Client: The target is a universal stress protein from a Peptococcaceae bacterium: MFHKILVATDGSENALRAARFALELWRLQPEAKVALIHVYSVTPYTSVPPEAPFLPSLEKFIEEKSRQILDNTAKILQEAGVKVETITAEGEPGRVICDYAKKHGYDHIVIGARGSGLAELLFGSVAEKVVHLASCPVAVVK

The starting nanobody, numbered sequentially along its chain, is: DVQLVESGGGLVQPGGSLRLSCAASESDFPFQSMAWYRQGPGEQRELVAVIRTNGNTNYADSVKGRFTISRDNAKNMVYLLMSNLRPEDTAVYYCNRGGRDPWGQGTQVTVSS

The two are predicted to dock like this:
């Protein structure tokens, strides 16, 4: 049985479908804990010139965007009565999702097969990386 | 529960130094960028320095070259080494995760001749 479910979201339609799948899992066992994680990647920004200017508005924008992604995805679960925890994390998405799940004792990961991002390769590669690195069952949702 | 406890503030002469500490109680600390903010009298809280999960740092122009942010993930600690302090650095200093609730009480730094 599944008791602690971690759903990854980037705000894409595939991520919304993953949340709907997690809702169906929760309906089978409503005592399960459900959390949403959004991983903000810093790699694209660290590839710019080393002296990139300090932009406090960028930090605020990242926080606001992450909250919007999490809130939008969480709505699917919350409207059905699920108490959902939301988590923002920073790093490389595939590794962070798996490390977070392991550290906090999640026993299922739910992720969309593809999503949206800065490059096409990131969507297929995040799901692929999660499948390879996870220490628990992974549901990849199309 | 997230708790953030800032310490190390005090009264210092211009040109002096202080080292601020921040203890975070959350287990997800290694997954978070951390920052120092400050709020002067009658002012809005402003971002001063950021340290990313990969160790990269960035600083406001007003403190660049004088302040150094660092972190110890094993101890869930963030630090701000402040040198060559000026009266305009007088503020309550807070550590935080990207401006999100909750906030700690902060630690007062007063630079006065």
């Amino acid at each position: 049985m599944f008791h602690k479910i971690l759903v990854a979201t980037d705000g894409s339609e595939n991520a919304l479908r993953a949340a709907r799948f997690a809702l169906e899992l929760w309906r089978l066992q409503p005592e399960a804990k459900v959390a949403l994680i959004h991983v903000y990647s810093v790699t694209p920004y660290t590839s710019v010139p080393p002296e990139a200017p300090f932009l406090p508005s960028l930090e605020k924008f990242i926080e606001e965007k992450s909250r919007q992604i999490l809130d939008n995805t969480a709505k699917i679960l919350q409207e059905a009565g699920v108490k959902v925890e939301t988590i923002t994390a920073e790093g490389e998405p595939g590794r962070v999702i798996c490390d977070y799940a392991k550290k906090h004792g999640y026993d299922h990961i739910v992720i969309g097969a593809r999503g949206s991002g800065l490059a096409e390769l990131l969507f297929g590669s995040v799901a692929e990386k999660v499948v390879h690195l996870a220490s628990c069952p992974v549901a990849v949702v199309k | 529960d997230v708790q953030l406890v800032e310490s190390g503030g005090g009264l210092v002469q211009p040109g002096g130094s202080l080292r601020l500490s921040c203890a975070a109680s959350e287990s997800d600390f290694p997954f978070q960028s951390m920052a120092w903010y400050r709020q002067g009298p009658g002012e809005q809280r402003e971002l001063v320095a950021v340290i990313r999960t990969n160790g990269n740092t960035n600083y406001a122009d007003s403190v660049k070259g004088r302040f150094t942010i660092s972190r110890d993930n094993a101890k869930n600690m963030v630090y701000l080494l402040m040198s060559n302090l000026r009266p305009e650095d007088t503020a309550v200093y807070y550590c935080n995760r990207g401006g999100r609730d909750p906030w700690g009480q902060g630690t007062q730094v007063t630079v006065s001749s």

Consultant: All structures and binding effects here are inferred by computation, not measured.

Client: What does G99->F do? This CDR3 glycine has no stable contact with the target.

Consultant: The modelled interaction gets stronger, and this candidate becomes the reference, the design that substitutions build on. The new ring rests against target E59 and K60, probably covering surface that glycine cannot reach.

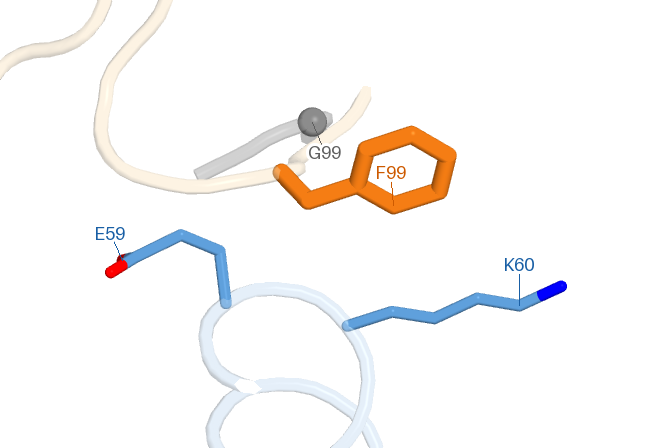
G99->F beside target E59 and K60, with the old side chain gray, the new one orange and target residues blue. Only one of the repeated predictions is pictured each time, with dashes for its possible hydrogen bonds; the discussion ignores those that don't recur across predictions.

Client: What about G98->V/F99->A? Binder G98 only grazes target E59, while F99 lies against E59 and K60.

Consultant: It ranks lower, so the reference stands. V98 meets target E59 and A99 meets K60 and E63, while binder S27 loses a backbone hydrogen bond to target K103. Removing the ring may be the cost, but the two substitutions cannot be separated here.

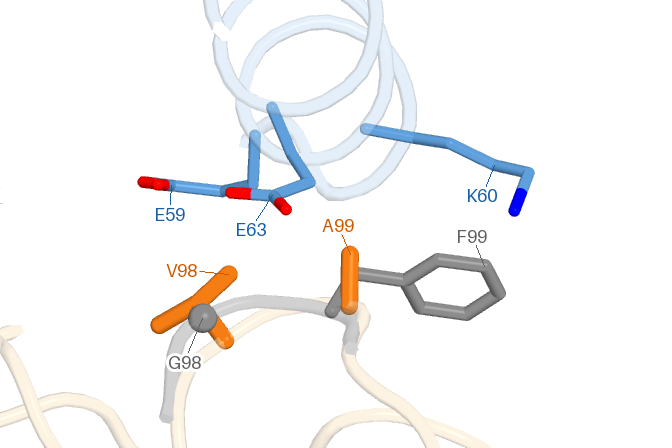
G98->V/F99->A with target E59, K60 and E63.

Client: In CDR2, binder Y59 brushes target F54. How does Y59->M fare?

Consultant: The ranking is essentially unchanged, and tyrosine stays. Methionine makes the same marginal contact, which suggests that neither side chain contributes much directly.

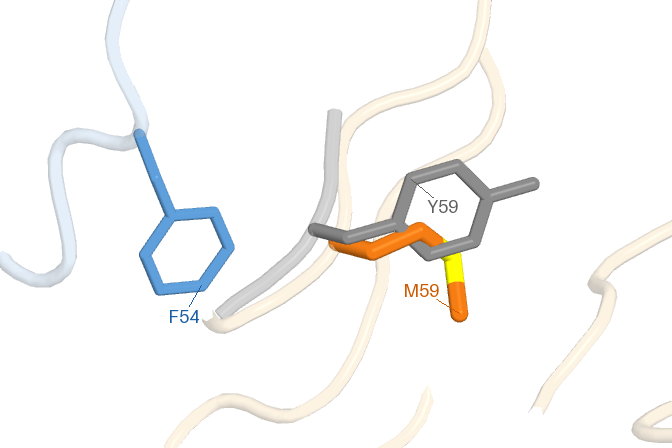
Y59->M near target F54.

Client: And P30->E in CDR1, where the proline hardly reaches target K103?

Consultant: This candidate is superior by the score, so E30 joins F99 in the reference. Glutamate lies along target K103 and forms a salt bridge with it. Pairing those opposite charges plausibly outweighs the loss of binder S27's hydrogen bond to target H104 and binder F31's contact with K103.

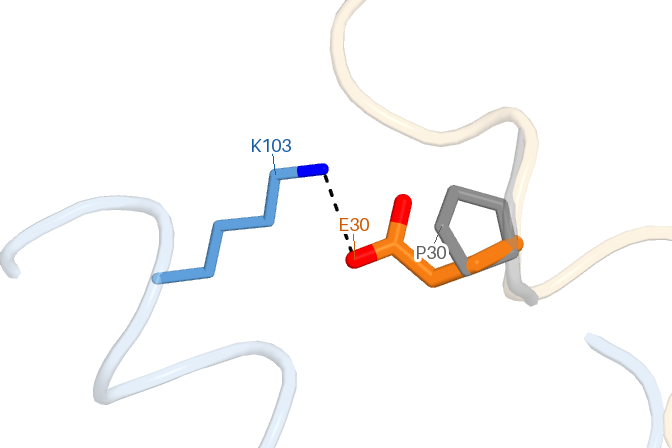
P30->E with target K103.

Client: Binder D28 lightly contacts target I87, Y100 and H104. What happens with D28->S?

Consultant: The modelled interaction gets much weaker, and D28 is kept. Serine only skims target I87, T88 and Y100. Elsewhere some contacts form and others break, including binder S27's bond to target K103 and binder F31's packing against target V96. Aspartate may help shape CDR1, but its own contacts do not explain so large a drop.

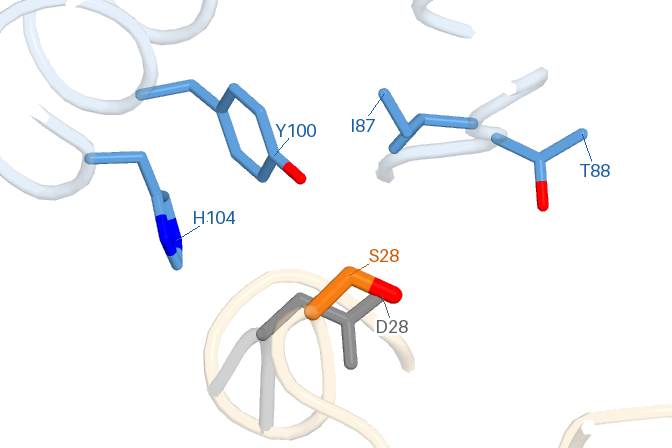
D28->S among target I87, T88, Y100 and H104.

Client: What does Y59->M do now that E30 is present? The tyrosine still just grazes target F54.

Consultant: Here it ranks lower and is not adopted. Methionine again brushes F54, and binder R100 loses its packing against target T88. The local contacts offer no clear reason for the different outcome.

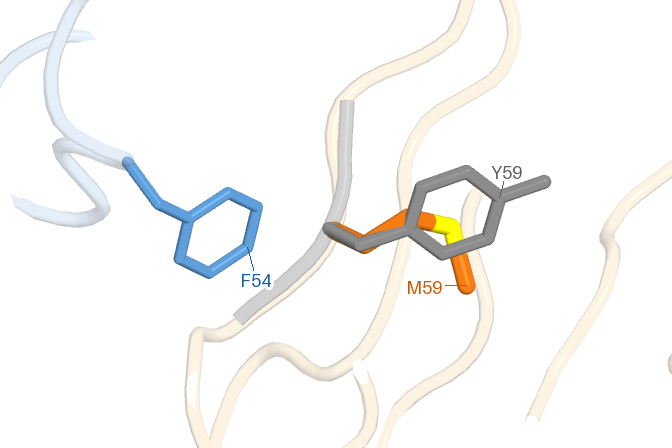
Y59->M alongside target F54.

Client: Binder R52, in CDR2, lies against target V42 and E90 and forms a salt bridge with E59. How about R52->E?

Consultant: It is far inferior by the score, so arginine remains. Glutamate makes only faint contact with target V42 and T46, and the binder shifts its pose. The likely cause is a negative charge replacing a positive one between the target's acidic E59 and E90.

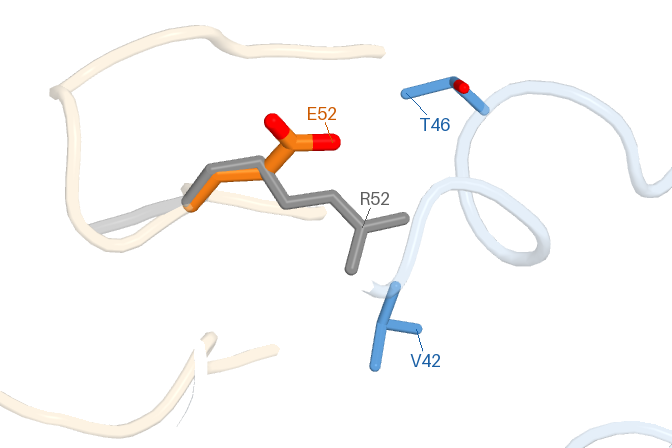
R52->E with target V42 and T46, the old binder overlaid on the new pose.

Client: What about F31->W? This CDR1 ring sits against target V96, D99 and Y100, and its backbone hydrogen-bonds to that of target E90.

Consultant: The two rank about level, and the reference keeps F31. Tryptophan preserves those contacts and adds target A89 and K103. The patch seems to accept either aromatic ring, with no evident reward for extra size.

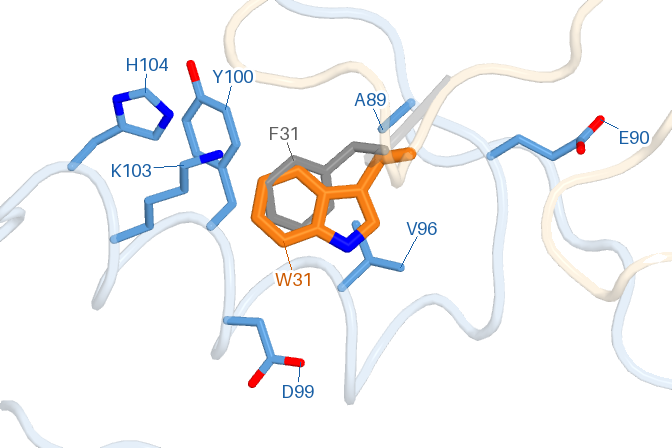
F31->W with target A89, E90, V96, D99, Y100 and K103.

Client: And F99->G, which removes the ring lying against target E59 and K60?

Consultant: The modelled interaction gets weaker, so F99 stays. Glycine holds no lasting contact, and binder R52 loses its packing against target V42 and E90. New polar contacts elsewhere apparently fail to compensate. This single reversal supports the value of the ring itself.

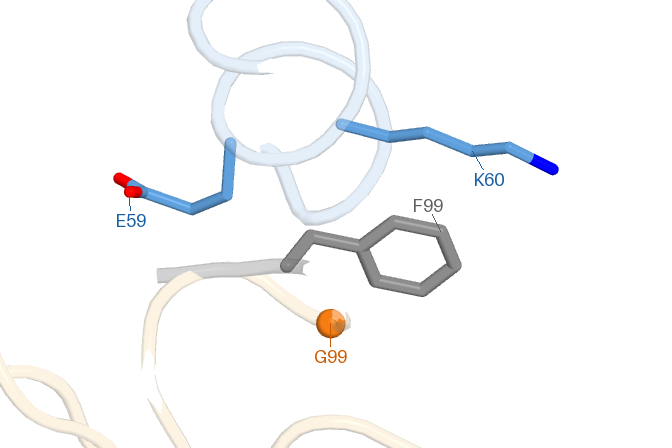
F99->G beside target E59 and K60.

Client: How does R52->K/Y59->R compare? Binder R52 contacts target V42 and E90 and pairs with E59, while binder Y59 skims target F54.

Consultant: It ranks far lower, and neither substitution is kept. K52 retains the E59 salt bridge and touches target A52 and E90, but not V42. R59 only grazes F54, and binder S33 loses its hydrogen bond to E90. Arginine's broad, flat tip may matter at position 52 beyond its charge, though R59 could share the blame.

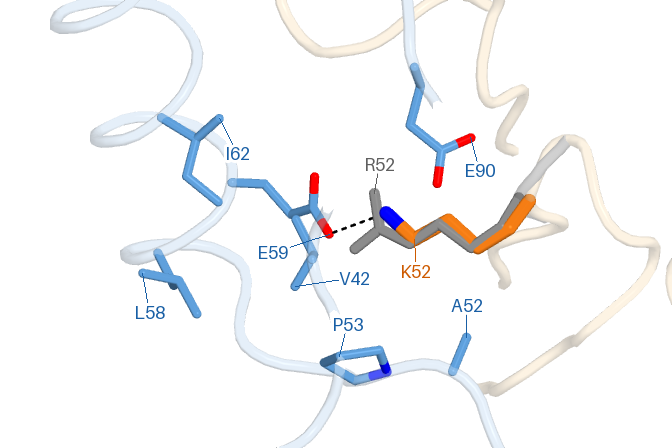
R52->K with nearby target residues, including V42, A52, E59 and E90.

Client: Binder N58 rests against target F54. What comes of N58->Q?

Consultant: That candidate is inferior by the score, leaving N58 in place. Glutamine still meets F54, but binder R100 loses its salt bridge to target E63 and its packing against E63 and T88. The longer amide may nudge how the binder sits, although that link is indirect.

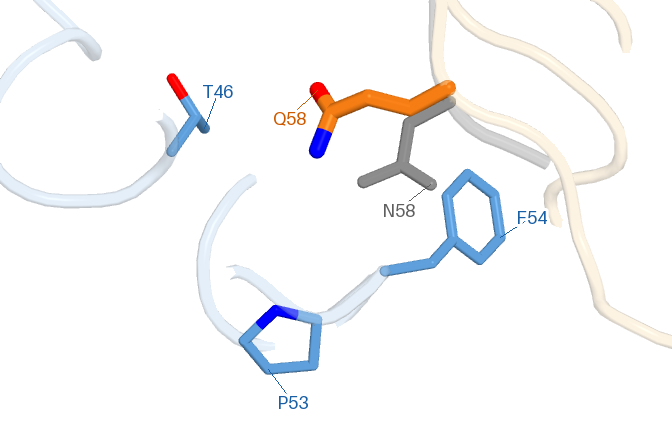
N58->Q near target T46, P53 and F54.

Client: What about R100->N in CDR3? The arginine touches target E63 and T88 and forms a salt bridge with E63.

Consultant: The modelled interaction becomes far weaker, so the reference is unchanged. N100 offers only a backbone hydrogen bond to E63, and neighbouring F99 comes away from target E59 and K60. A short, neutral side chain probably lacks the reach and charge to engage this acidic helix.

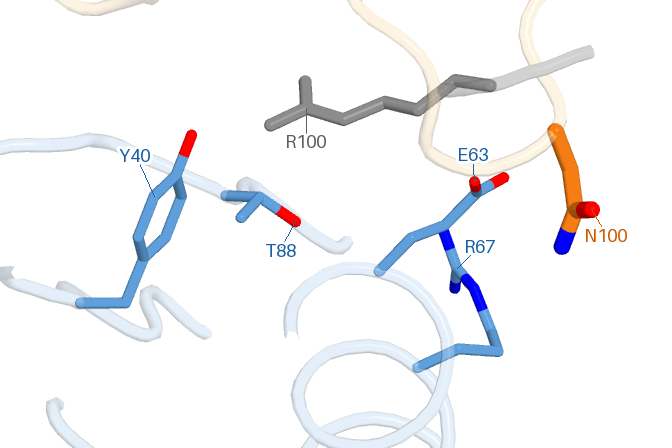
R100->N with target Y40, E63, R67 and T88.

Client: Binder V50, in CDR2, sits against target E59. How does V50->R do?

Consultant: It ranks much lower, and valine stays. Arginine does form a salt bridge with E59, but binder S33 loses its bond to target E90, and binder L47 loses contact with target P56. Its bulk likely disturbs the neighbours more than the charge pair repays.

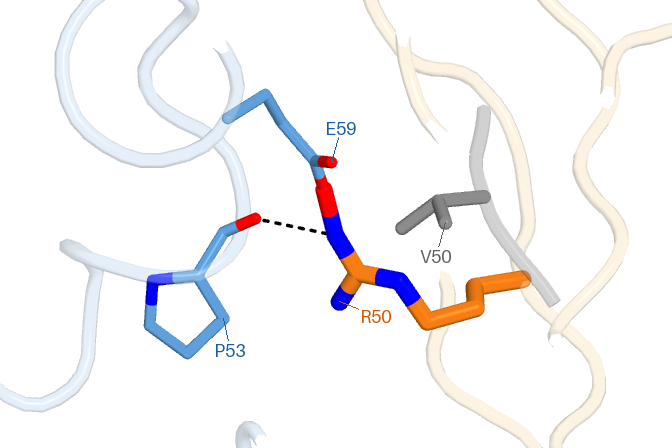
V50->R beside target P53 and E59.

Client: And T53->V? Binder T53 lies against target E90 and hydrogen-bonds to it through both backbone and side chain.

Consultant: By the score it is inferior, so T53 is retained. Valine still touches E90, but the hydrogen bonds are gone. Since the two side chains are similar in size, the missing hydroxyl is the probable cause.

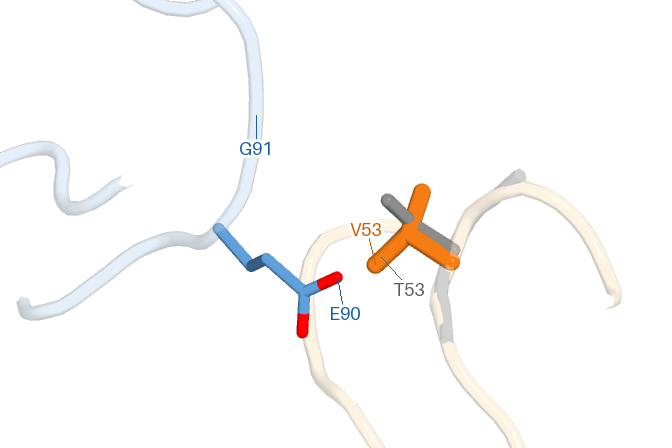
T53->V with target E90 and G91.

Client: In CDR1, Q32 hydrogen-bonds to the backbone of target T88, and S33 to target E90. What does Q32->N/S33->K give?

Consultant: The modelled interaction gets stronger, and both substitutions enter the reference. N32 keeps the T88 backbone bond and adds hydrogen bonds to the side chains of target Y40 and T88. K33 rests against Y40 and E63, bonds to Y40 through its backbone, and forms salt bridges with target E59 and E63. A positive charge between two acids is a plausible benefit, but this candidate alone cannot divide the credit.

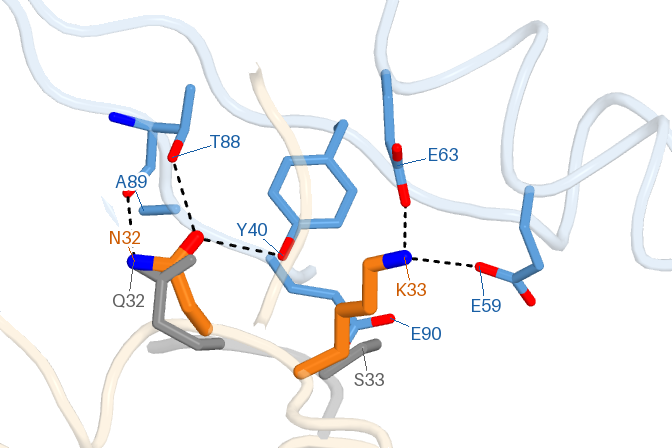
Q32->N/S33->K with target Y40, E59, E63, T88 and E90.

Client: What happens with K33->Q, given that the lysine contacts target Y40 and bridges E59 and E63?

Consultant: It ranks far lower, so K33 stays. Glutamine keeps the Y40 contacts but loses both salt bridges, and binder F99 moves off target Y40, E63 and S66. Binder R100 pairs with E63 instead, apparently without making up the loss. This points to the charge on K33 as important in this design.

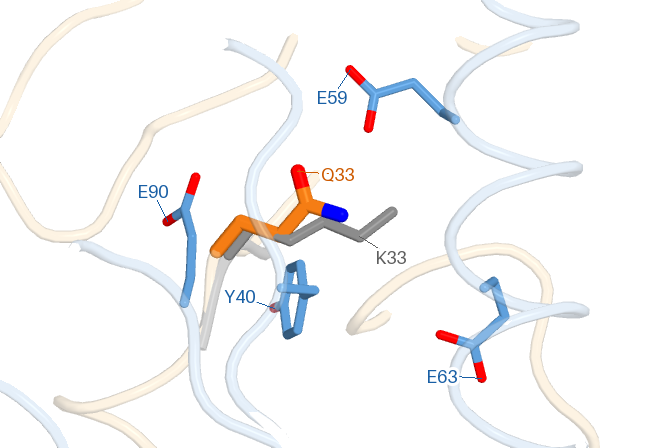
K33->Q among target Y40, E59, E63 and E90.

Client: Which design is best overall?

Consultant: The one carrying P30->E/Q32->N/S33->K/G99->F, which ranks far higher than the start and has a confidently predicted interface. Its sequence is: DVQLVESGGGLVQPGGSLRLSCAASESDFEFNKMAWYRQGPGEQRELVAVIRTNGNTNYADSVKGRFTISRDNAKNMVYLLMSNLRPEDTAVYYCNRGFRDPWGQGTQVTVSS

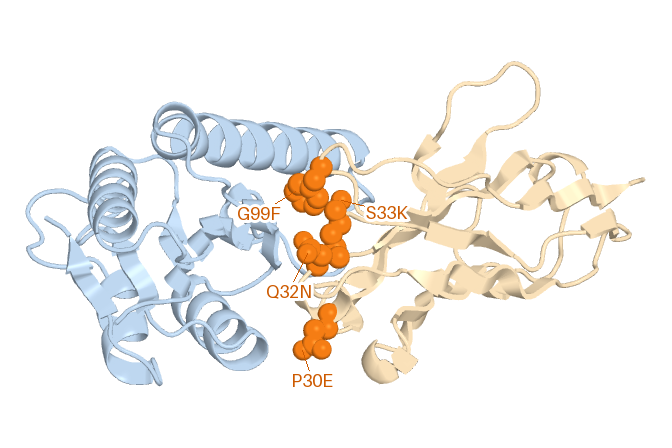
The final complex, with the target pale blue, the binder pale orange and side chains that differ from the start as orange spheres.

Client: So what does this target want from a binder?

Consultant: The predictions favor well-placed positive charge against its acidic residues: binder K33 between target E59 and E63, and binder R52 between target E59 and E90. They also favor arginine over asparagine at binder position 100, although that comparison has it paired with target E63, and in the final design it pairs with target D71. Opposite target K103, they favor an acid, binder E30.

Around these charges, they favor aromatic packing and compact hydrogen-bonding groups. Phenylalanine or tryptophan at binder position 31 covers the patch around target Y100, and binder F99 ends up against target Y40, E63, S66 and T88. Binder T53 supplies a hydroxyl to target E90. Binder N32 bonds to target Y40 and T88, though its separate contribution is unknown, and binder L47, N58 and A60 surround target F54.

The predictions argue against reversing the charge at binder position 52, neutralizing 33 or 100, putting a bulky arginine at 50, lengthening 58, or removing the ring at 99 or the hydroxyl at 53. They also favor keeping binder D28 and Y59, since a residue with little direct contact is not necessarily free to change.